Mutating a nanobody against the nickel metallochaperone HypA

The surface covered by the binder comprised short strands, neighboring loops and a helical segment of HypA, a hydrogenase maturation protein from Anaerolineae. Every structure and outcome below came from computation, and nothing was measured.

Target sequence: MQPIKARISQEINVAAVPTITVGTEFTVSLIKPVEGWSRCEGLPVYTVWNFEYELLERPRHQCTNSRCGAMFTLTEGDRCPVCTYPIKEVPRGNNNG

Starting nanobody sequence: QVQLQESGGGLVQAGGSLRLSCAASGNTFSINDLGWYRQAPGKEREFVAAILSNGRTYYADSVKGRFTISRDNAKNTVYLQMNSLKPEDTAVYYCASRYDLYWGQGTQVTVSS

Backbone model:
């Protein structure tokens, strides 16, 4: 999976971890909209709640299973890494951003 | 390190209420962001509610207006007040700081119709 650029929008406080401040840039690899969290890299934690950050770039793919809906960017394959359902491309926004 | 233990689950009739408790241990509870998740048989674990260390709260749409999350920093405890319970609220409820780092064992909530 390719990393997806993101930025912290809510301060994160976890025991034994320095405070992660608003505006900190990092990456997510697996976004789970039903479960409400994402796997991340570039932070001293492995996951973030989906309300704690904003995306700086869009995920390219989404699982077609409505009970999963996971979002990610694959360089190869056509199956969801979570539930093995087929994937679809996520549409681009209207304003070539 | 944070350790979490849920309590307060049980069997309740539809329309009833339950209050779940999550006791946190460790010397940093007052700065930890905590939340509740639930998992019903055959479903993915889903977000229910969160309370941040600054007191801000978040709710899944399916529970807004019925569930209230709160915290008591003096007791190192987070509460989930569940009102107007429905059979579809039946699940194991987990208290968690982050999905992969700190989870409790879960407490069963069963709502009969």
């Amino acid at each position: 999976m390719q990393p997806i650029k993101a930025r912290i929008s809510q301060e994160i406080n976890v025991a034994a971890v320095p405070t992660i401040t608003v505006g900190t840039e990092f990456t997510v690899s697996l976004i789970k909209p039903v479960e409400g969290w994402s796997r991340c890299e570039g932070l001293p934690v492995y996951t973030v709640w989906n309300f704690e950050y904003e995306l700086l770039e869009r995920p390219r793919h989404q699982c077609t299973n409505s009970r999963c809906g996971a979002m990610f960017t694959l360089t190869e394959g056509d199956r969801c890494p979570v539930c093995t359902y087929p994937i679809k491309e996520v549409p681009r926004g209207n304003n070539n951003g | 390190q944070v350790q979490l233990q849920e309590s307060g689950g049980g069997l309740v009739q539809a329309g009833g209420s339950l209050r779940l408790s999550c006791a946190a241990s460790g010397n940093t509870f007052s700065i930890n962001d905590l939340g509740w998740y639930r998992q019903a048989p055959g479903k993915e674990r889903e977000f229910v509610a969160a309370i941040l260390s600054n007191g801000r709260t978040y709710y899944a749409d399916s529970v807004k207006g019925r569930f209230t999350i709160s915290r008591d920093n003096a007791k190192n405890t987070v509460y989930l007040q569940m009102n107007s319970l429905k059979p579809e609220d039946t699940a194991v409820y987990y208290c968690a700081s982050r999905y992969d780092l700190y989870w409790g064992q879960g407490t069963q909530v069963t709502v009969s119709s």

Residues were numbered sequentially along each chain, without antibody-specific numbering. All mutations were in the binder, and each mutant was made from and compared with the baseline, the best design up to that point.

1. D to S at position 33 was paired with G to R at position 35. In CDR1, D33 had made a backbone hydrogen bond with target N13 and rested on target W49, near the like-charged target E52; framework-adjacent G35 had only grazed W49. The pair likely disfavored complex formation. No reliable pose emerged, perhaps because arginine needed more room than glycine had left.

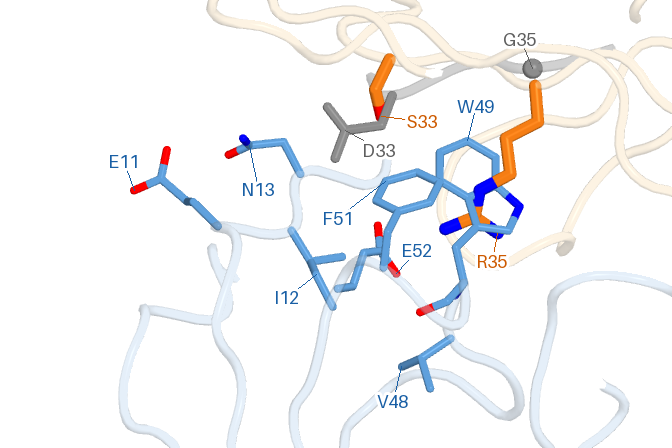
Mutations at 33 and 35, overlaid on the baseline pose near target N13, W49 and E52, with old side chains gray, new ones orange and target residues blue. In every panel, a dashed line is a polar contact in that particular model; some don't hold up in repeat predictions, and the text doesn't count them.

2. Y to V at position 58 accompanied S to K at position 97. Y58, in CDR2, had hydrogen-bonded to target Q10 and lain against target F51; S97, in CDR3, had brushed target V14 and W49. Carrying both, the binder was predicted to bind worse than the baseline. Its placement was uncertain. Valine lacked tyrosine's ring and hydroxyl, and lysine may have brought charge too near nonpolar groups.

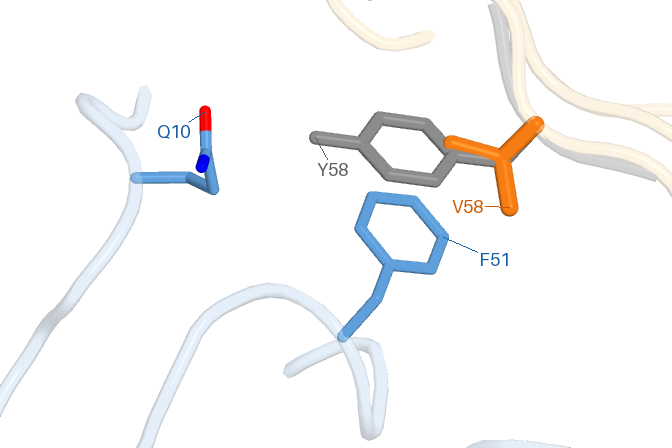
Y to V at position 58, overlaid on the baseline pose beside target Q10 and F51.

3. N to Y at position 32 came with Y to D at position 58. N32, in CDR1, had touched target V14 and hydrogen-bonded to the backbone of target A15, while Y58 had engaged target Q10 and F51. Predicted association was disfavored relative to the baseline. No dependable pose was found, though aspartate could hardly have replaced the aromatic packing.

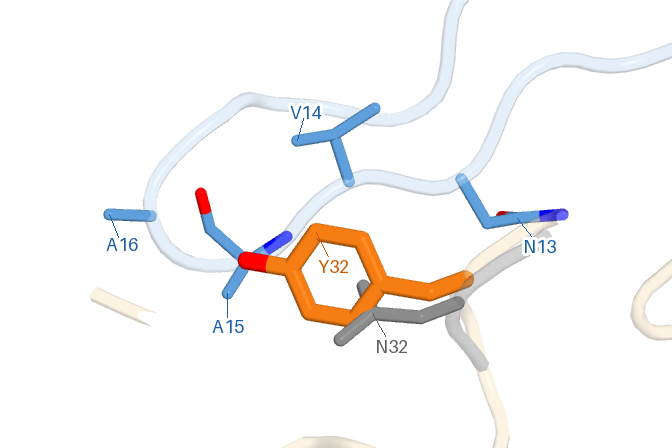
N to Y at position 32, overlaid on the baseline pose near target V14 and A15.

4. S to A at position 97 altered a residue in only glancing contact with target V14 and W49. Against the baseline, the mutant showed a large gain in predicted affinity and was carried forward. Alanine touched the same residues just as lightly, and binder R98 left target V14. The contacts did not explain the gain; a partly buried hydroxyl may have been costly.

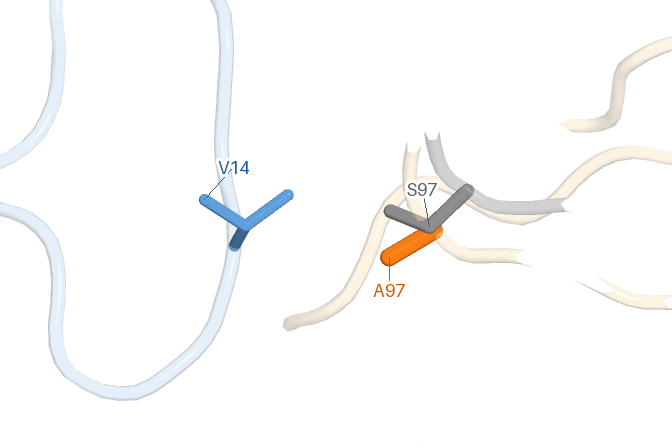
S to A at position 97, with target V14.

5. I to Y at position 31 replaced a CDR1 residue that had skimmed target N13 and V14. The mutation likely disfavored complex formation strongly. No credible pose remained. Such light contacts offered little explanation, although the larger ring might have disturbed the loop.

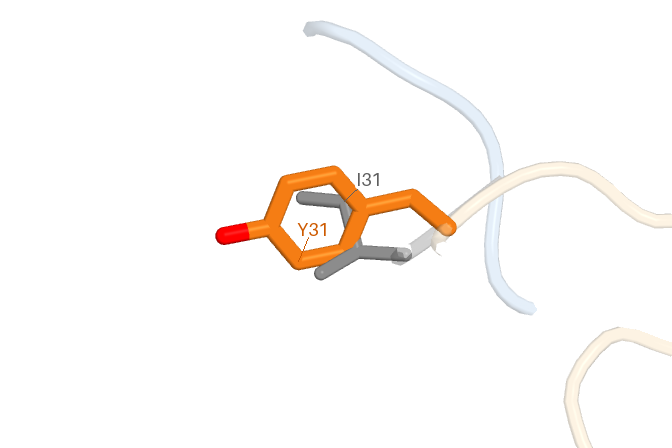
I to Y at position 31, with no target residue near enough to draw.

6. L to K at position 52 was combined with Y to I at position 99. L52, in CDR2, had rested on target W49 and F51, and Y99, in CDR3, on target W37. Carrying these mutations, the binder was predicted to bind better and became the baseline. K52 formed a salt bridge with target E52 and a hydrogen bond to the backbone of target E11. I99 touched target W37 and T47, and binder R98 returned to target V14. Charge pairing, nonpolar packing or both could have helped.

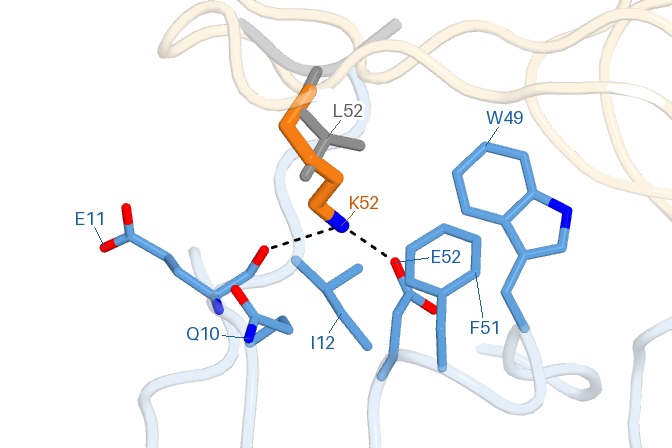
L to K at position 52, with target E11, W49, F51 and E52.

7. A to S at position 97 joined D to P at position 100, both in CDR3. A97 had grazed target W49, while D100 had touched and hydrogen-bonded to target T47 and the backbone of target Y46. Modelled association was less favorable than for the baseline. Neither new residue held a steady contact, and binder N32 and D33 lost hydrogen bonds to the target backbone. Given mutant 4, the restored serine was a plausible cause.

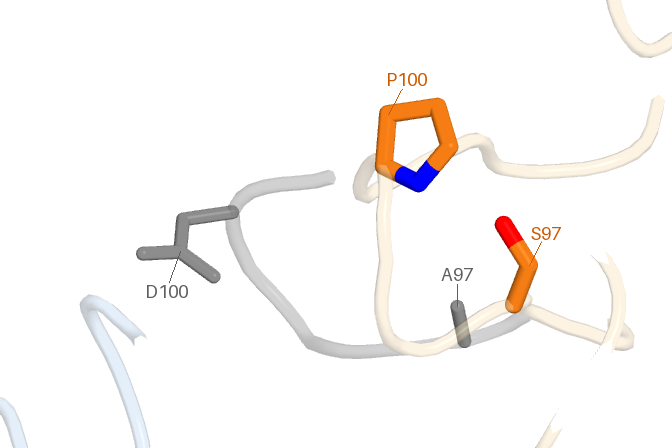
Mutations at 97 and 100, with the baseline overlaid on the new pose and no target residue near enough to draw.

8. Y to F at position 58 was made with R to L at position 98. Y58 had engaged target Q10 and F51; R98, in CDR3, had lain against target V14 and W49 and formed a salt bridge with target E52. The mutant showed a large loss of predicted affinity. It had no trustworthy pose, possibly because both a hydrogen-bonding hydroxyl and a positive charge were gone.

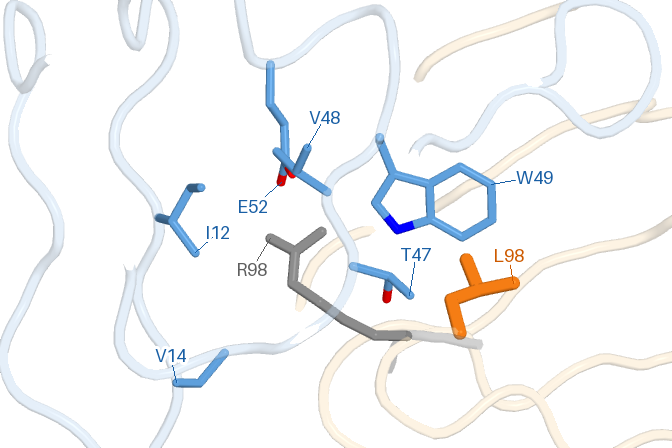
R to L at position 98, with target V14, W49 and E52.

9. L to Q at position 34 accompanied A to T at position 50. L34, in CDR1, had scarcely reached target W49, whereas A50, in CDR2, had sat against target W49 and F51. The pair likely disfavored complex formation by a wide margin. Q34 made no lasting contact, and T50 retained only F51. Threonine may have crowded the rings, or glutamine may have unsettled the binder's core.

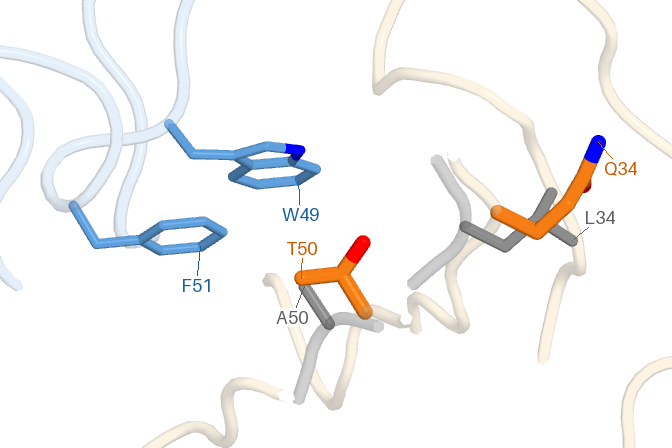
Mutations at 34 and 50, with target W49 and F51.

10. D to K at position 100 came with L to M at position 101, in CDR3. D100 had hydrogen-bonded to target Y46 and T47, and L101 had touched target V14. Carrying both, the binder was expected to bind far worse than the baseline. K100 lay against target W37 and M101 kept V14, but binder framework residues E44 and F47 lost contacts with target E35 and G36, suggesting a shift beyond the mutated loop.

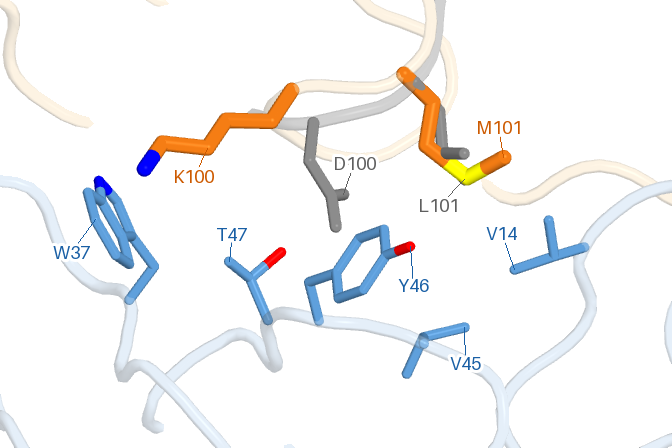
Mutations at 100 and 101, with target V14, W37, Y46 and T47.

11. R to D at position 56 was paired with I to L at position 99. R56, in CDR2, had brushed target Q10, and I99 had rested on target W37 and T47. Predicted association was on par with the baseline, which was retained. D56 held no steady contact, while L99 kept both partners. Apparently, position 56 contributed little and either aliphatic side chain suited position 99.

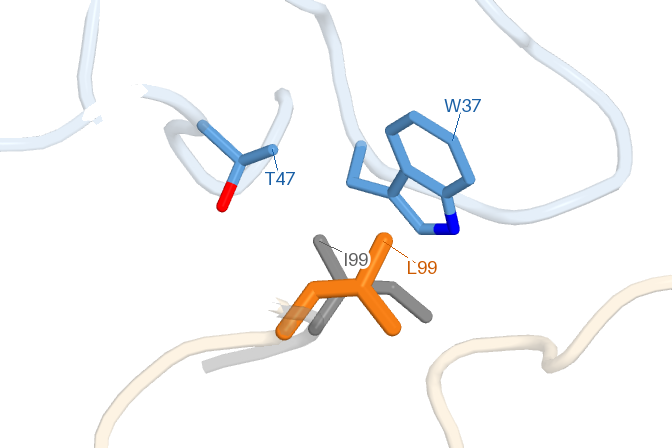
I to L at position 99, with target W37 and T47.

12. R to I at position 56 joined Y to F at position 58. R56 had lightly touched target Q10, while Y58 had hydrogen-bonded to it and covered target F51. The mutant showed a loss of computed affinity against the baseline. I56 still grazed Q10, and F58 kept F51 but lost the hydrogen bond. Since mutant 11 had tolerated replacing R56, the missing hydroxyl was the likelier cause.

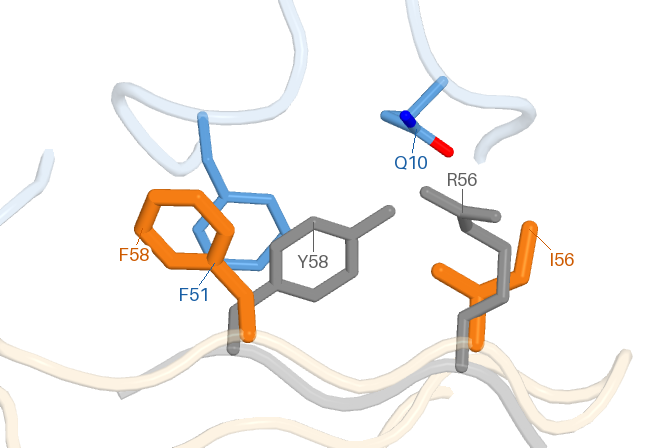
Mutations at 56 and 58, with target Q10 and F51.

13. D to A at position 33 was combined with L to M at position 101. D33 had hydrogen-bonded to the backbone of target N13 and touched target W49; L101 had met target V14. Together the mutations likely disfavored complex formation heavily. A33 kept only W49, and M101 had no stable partner. Any relief of repulsion from target E52 was apparently outweighed, but methionine, also present in mutant 10, could have been responsible.

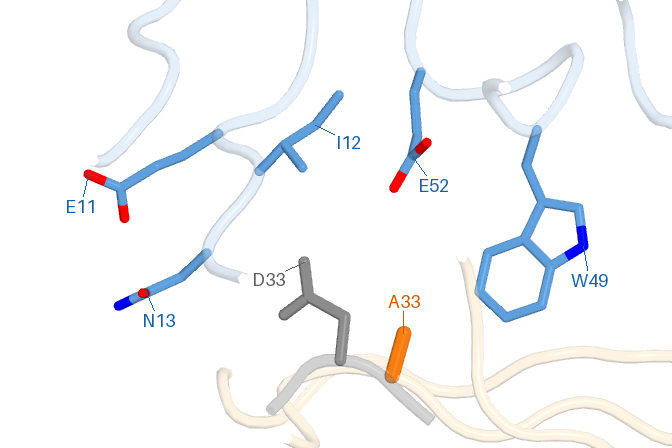
D to A at position 33, with target N13, W49 and E52.

14. R to M at position 98 came with I to R at position 99. R98 had paired with target E52 and touched target V14 and W49; I99 had contacted target W37 and T47. So altered, the binder was predicted to bind much worse than the baseline. The positions traded roles: M98 lay along target W37 and T47 through W49, while R99 took over the salt bridge. Binder N32 and D33 lost hydrogen bonds to the target backbone, so the exchange may have strained the fit.

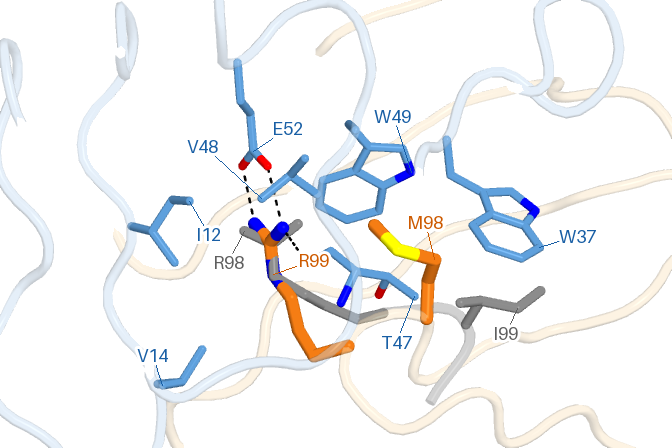
Mutations at 98 and 99, with target W37, T47, W49 and E52.

15. D to E at position 33 accompanied L to Q at position 101. D33 had engaged target N13 and W49, and L101 target V14. Computed association was disfavored relative to the baseline. E33 touched target I12 and kept a hydrogen bond to N13, but left W49 and remained near target E52; Q101 merely skimmed target V45. The longer acid may have fitted less well.

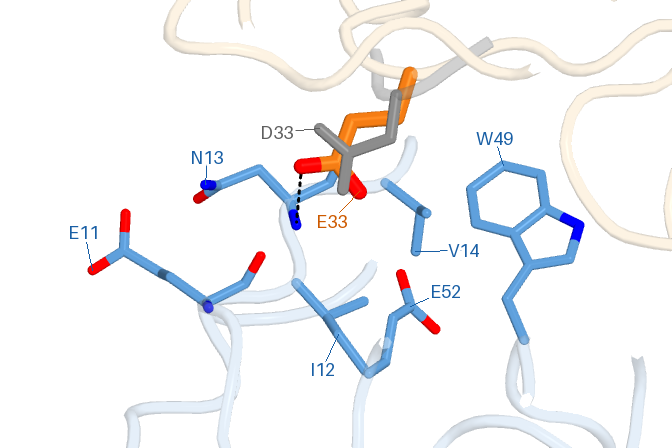
D to E at position 33, with target I12, N13, W49 and E52.

16. A to V at position 50 was made with Y to K at position 102. A50 had sat against target W49 and F51, and Y102, in CDR3, had grazed target A15. The mutant showed a steep loss of predicted affinity. V50 kept both rings and K102 had no steady partner, while binder E44, E46 and F47 lost contacts around target V34 to G36. Valine's bulk may have pushed the surfaces apart.

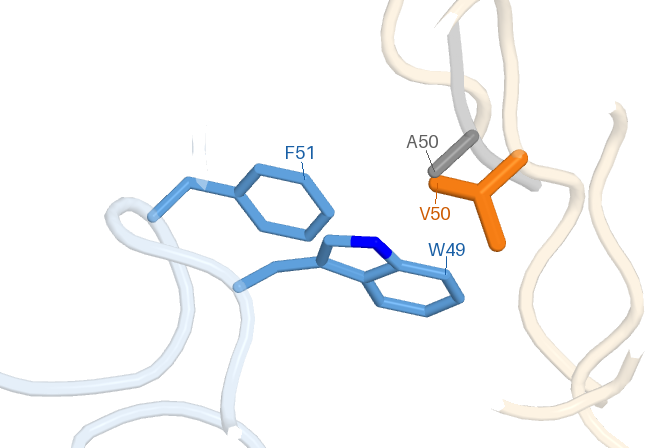
A to V at position 50, with target W49 and F51.

17. D to P at position 100 was paired with L to D at position 101. D100 had hydrogen-bonded to target Y46 and T47, and L101 had rested on target V14. The pair likely favored complex formation and entered the baseline. Neither new residue held a target contact, and binder N32 and D33 lost hydrogen bonds to the target backbone. However, binder I99 gained target V48 and W49, and binder K52 gained target F51. A reshaped CDR3 may have improved packing, though proline had not sufficed alongside serine in mutant 7.

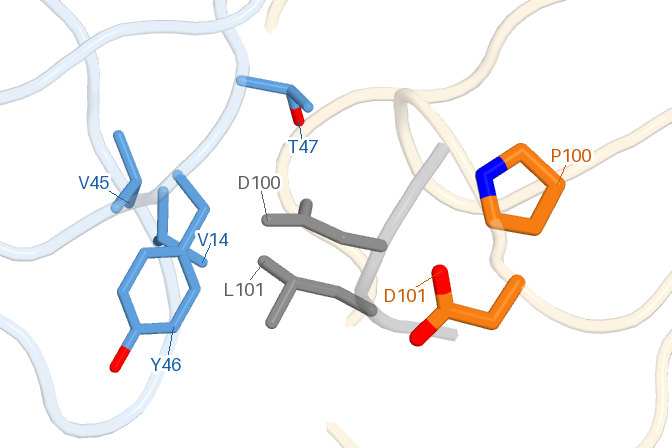
Mutations at 100 and 101, with target V14, V45, Y46 and T47.

18. L to I at position 34 joined A to D at position 50. L34 had brushed target W49, and A50 had lain against target W49 and F51. Carrying both, the binder was expected to bind far worse than the baseline. No convincing pose formed, plausibly because a carboxylate was costly to bury against aromatic rings.

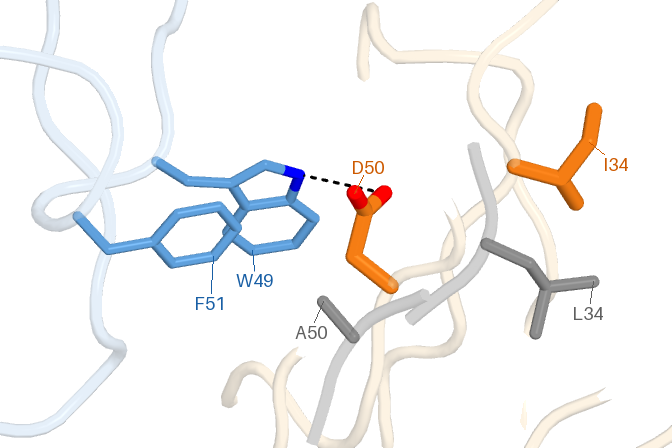
Mutations at 34 and 50, with target W49 and F51.

19. N to F at position 32 came with R to E at position 98. N32 had only grazed target N13 and A15, while R98 had touched target W49 and paired with target E52. Predicted association was strongly disfavored relative to the baseline. The pose was unresolved. Charge reversal probably turned attraction to E52 into repulsion, though phenylalanine may also have contributed.

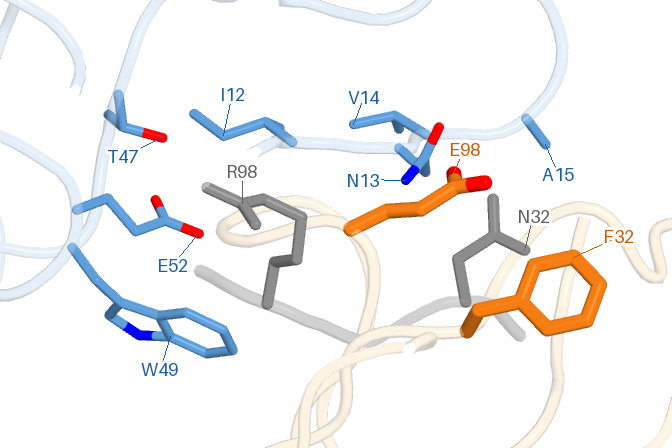
Mutations at 32 and 98, overlaid on the baseline pose near target N13, A15, W49 and E52.

The best design was mutant 17, carrying K52, A97, I99, P100 and D101. Its interface was confidently modelled, and it was predicted to bind far better than the starting nanobody.

Final sequence: QVQLQESGGGLVQAGGSLRLSCAASGNTFSINDLGWYRQAPGKEREFVAAIKSNGRTYYADSVKGRFTISRDNAKNTVYLQMNSLKPEDTAVYYCAARIPDYWGQGTQVTVSS

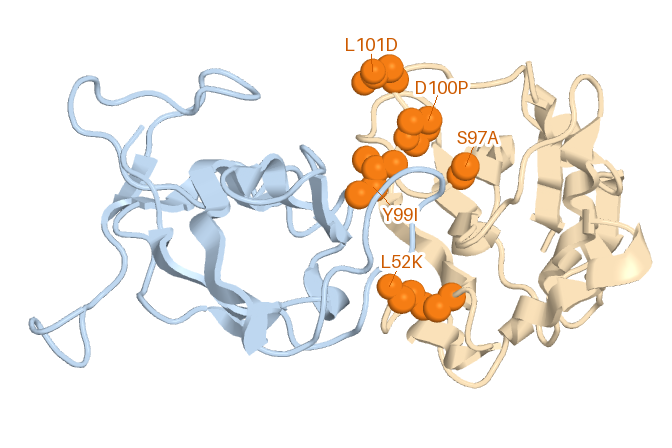
The final complex, with the target pale blue, the binder pale orange and side chains differing from the start as orange spheres.

The predictions favored a binder that enclosed target W49 and F51 and offered positive charge to target E52. In the final model, binder F47, A50 and K52 covered both rings, binder Y37 hydrogen-bonded to W49, and binder K52 and R98 formed salt bridges with E52. Binder Y58 supplied a ring for target F51 and a hydroxyl for target Q10. An aliphatic side chain at binder position 99 suited the stretch formed by target W37 and T47 through W49, and alanine was preferred to serine at binder position 97. Binder positions 100 and 101 needed no direct contact when occupied by proline and aspartate together.

The predictions argued against tyrosine at binder position 31, larger or charged residues at binder position 50, and replacing binder D33, Y58 or R98. Apart from position 31, these cautions rested on paired mutations and so remained inferences.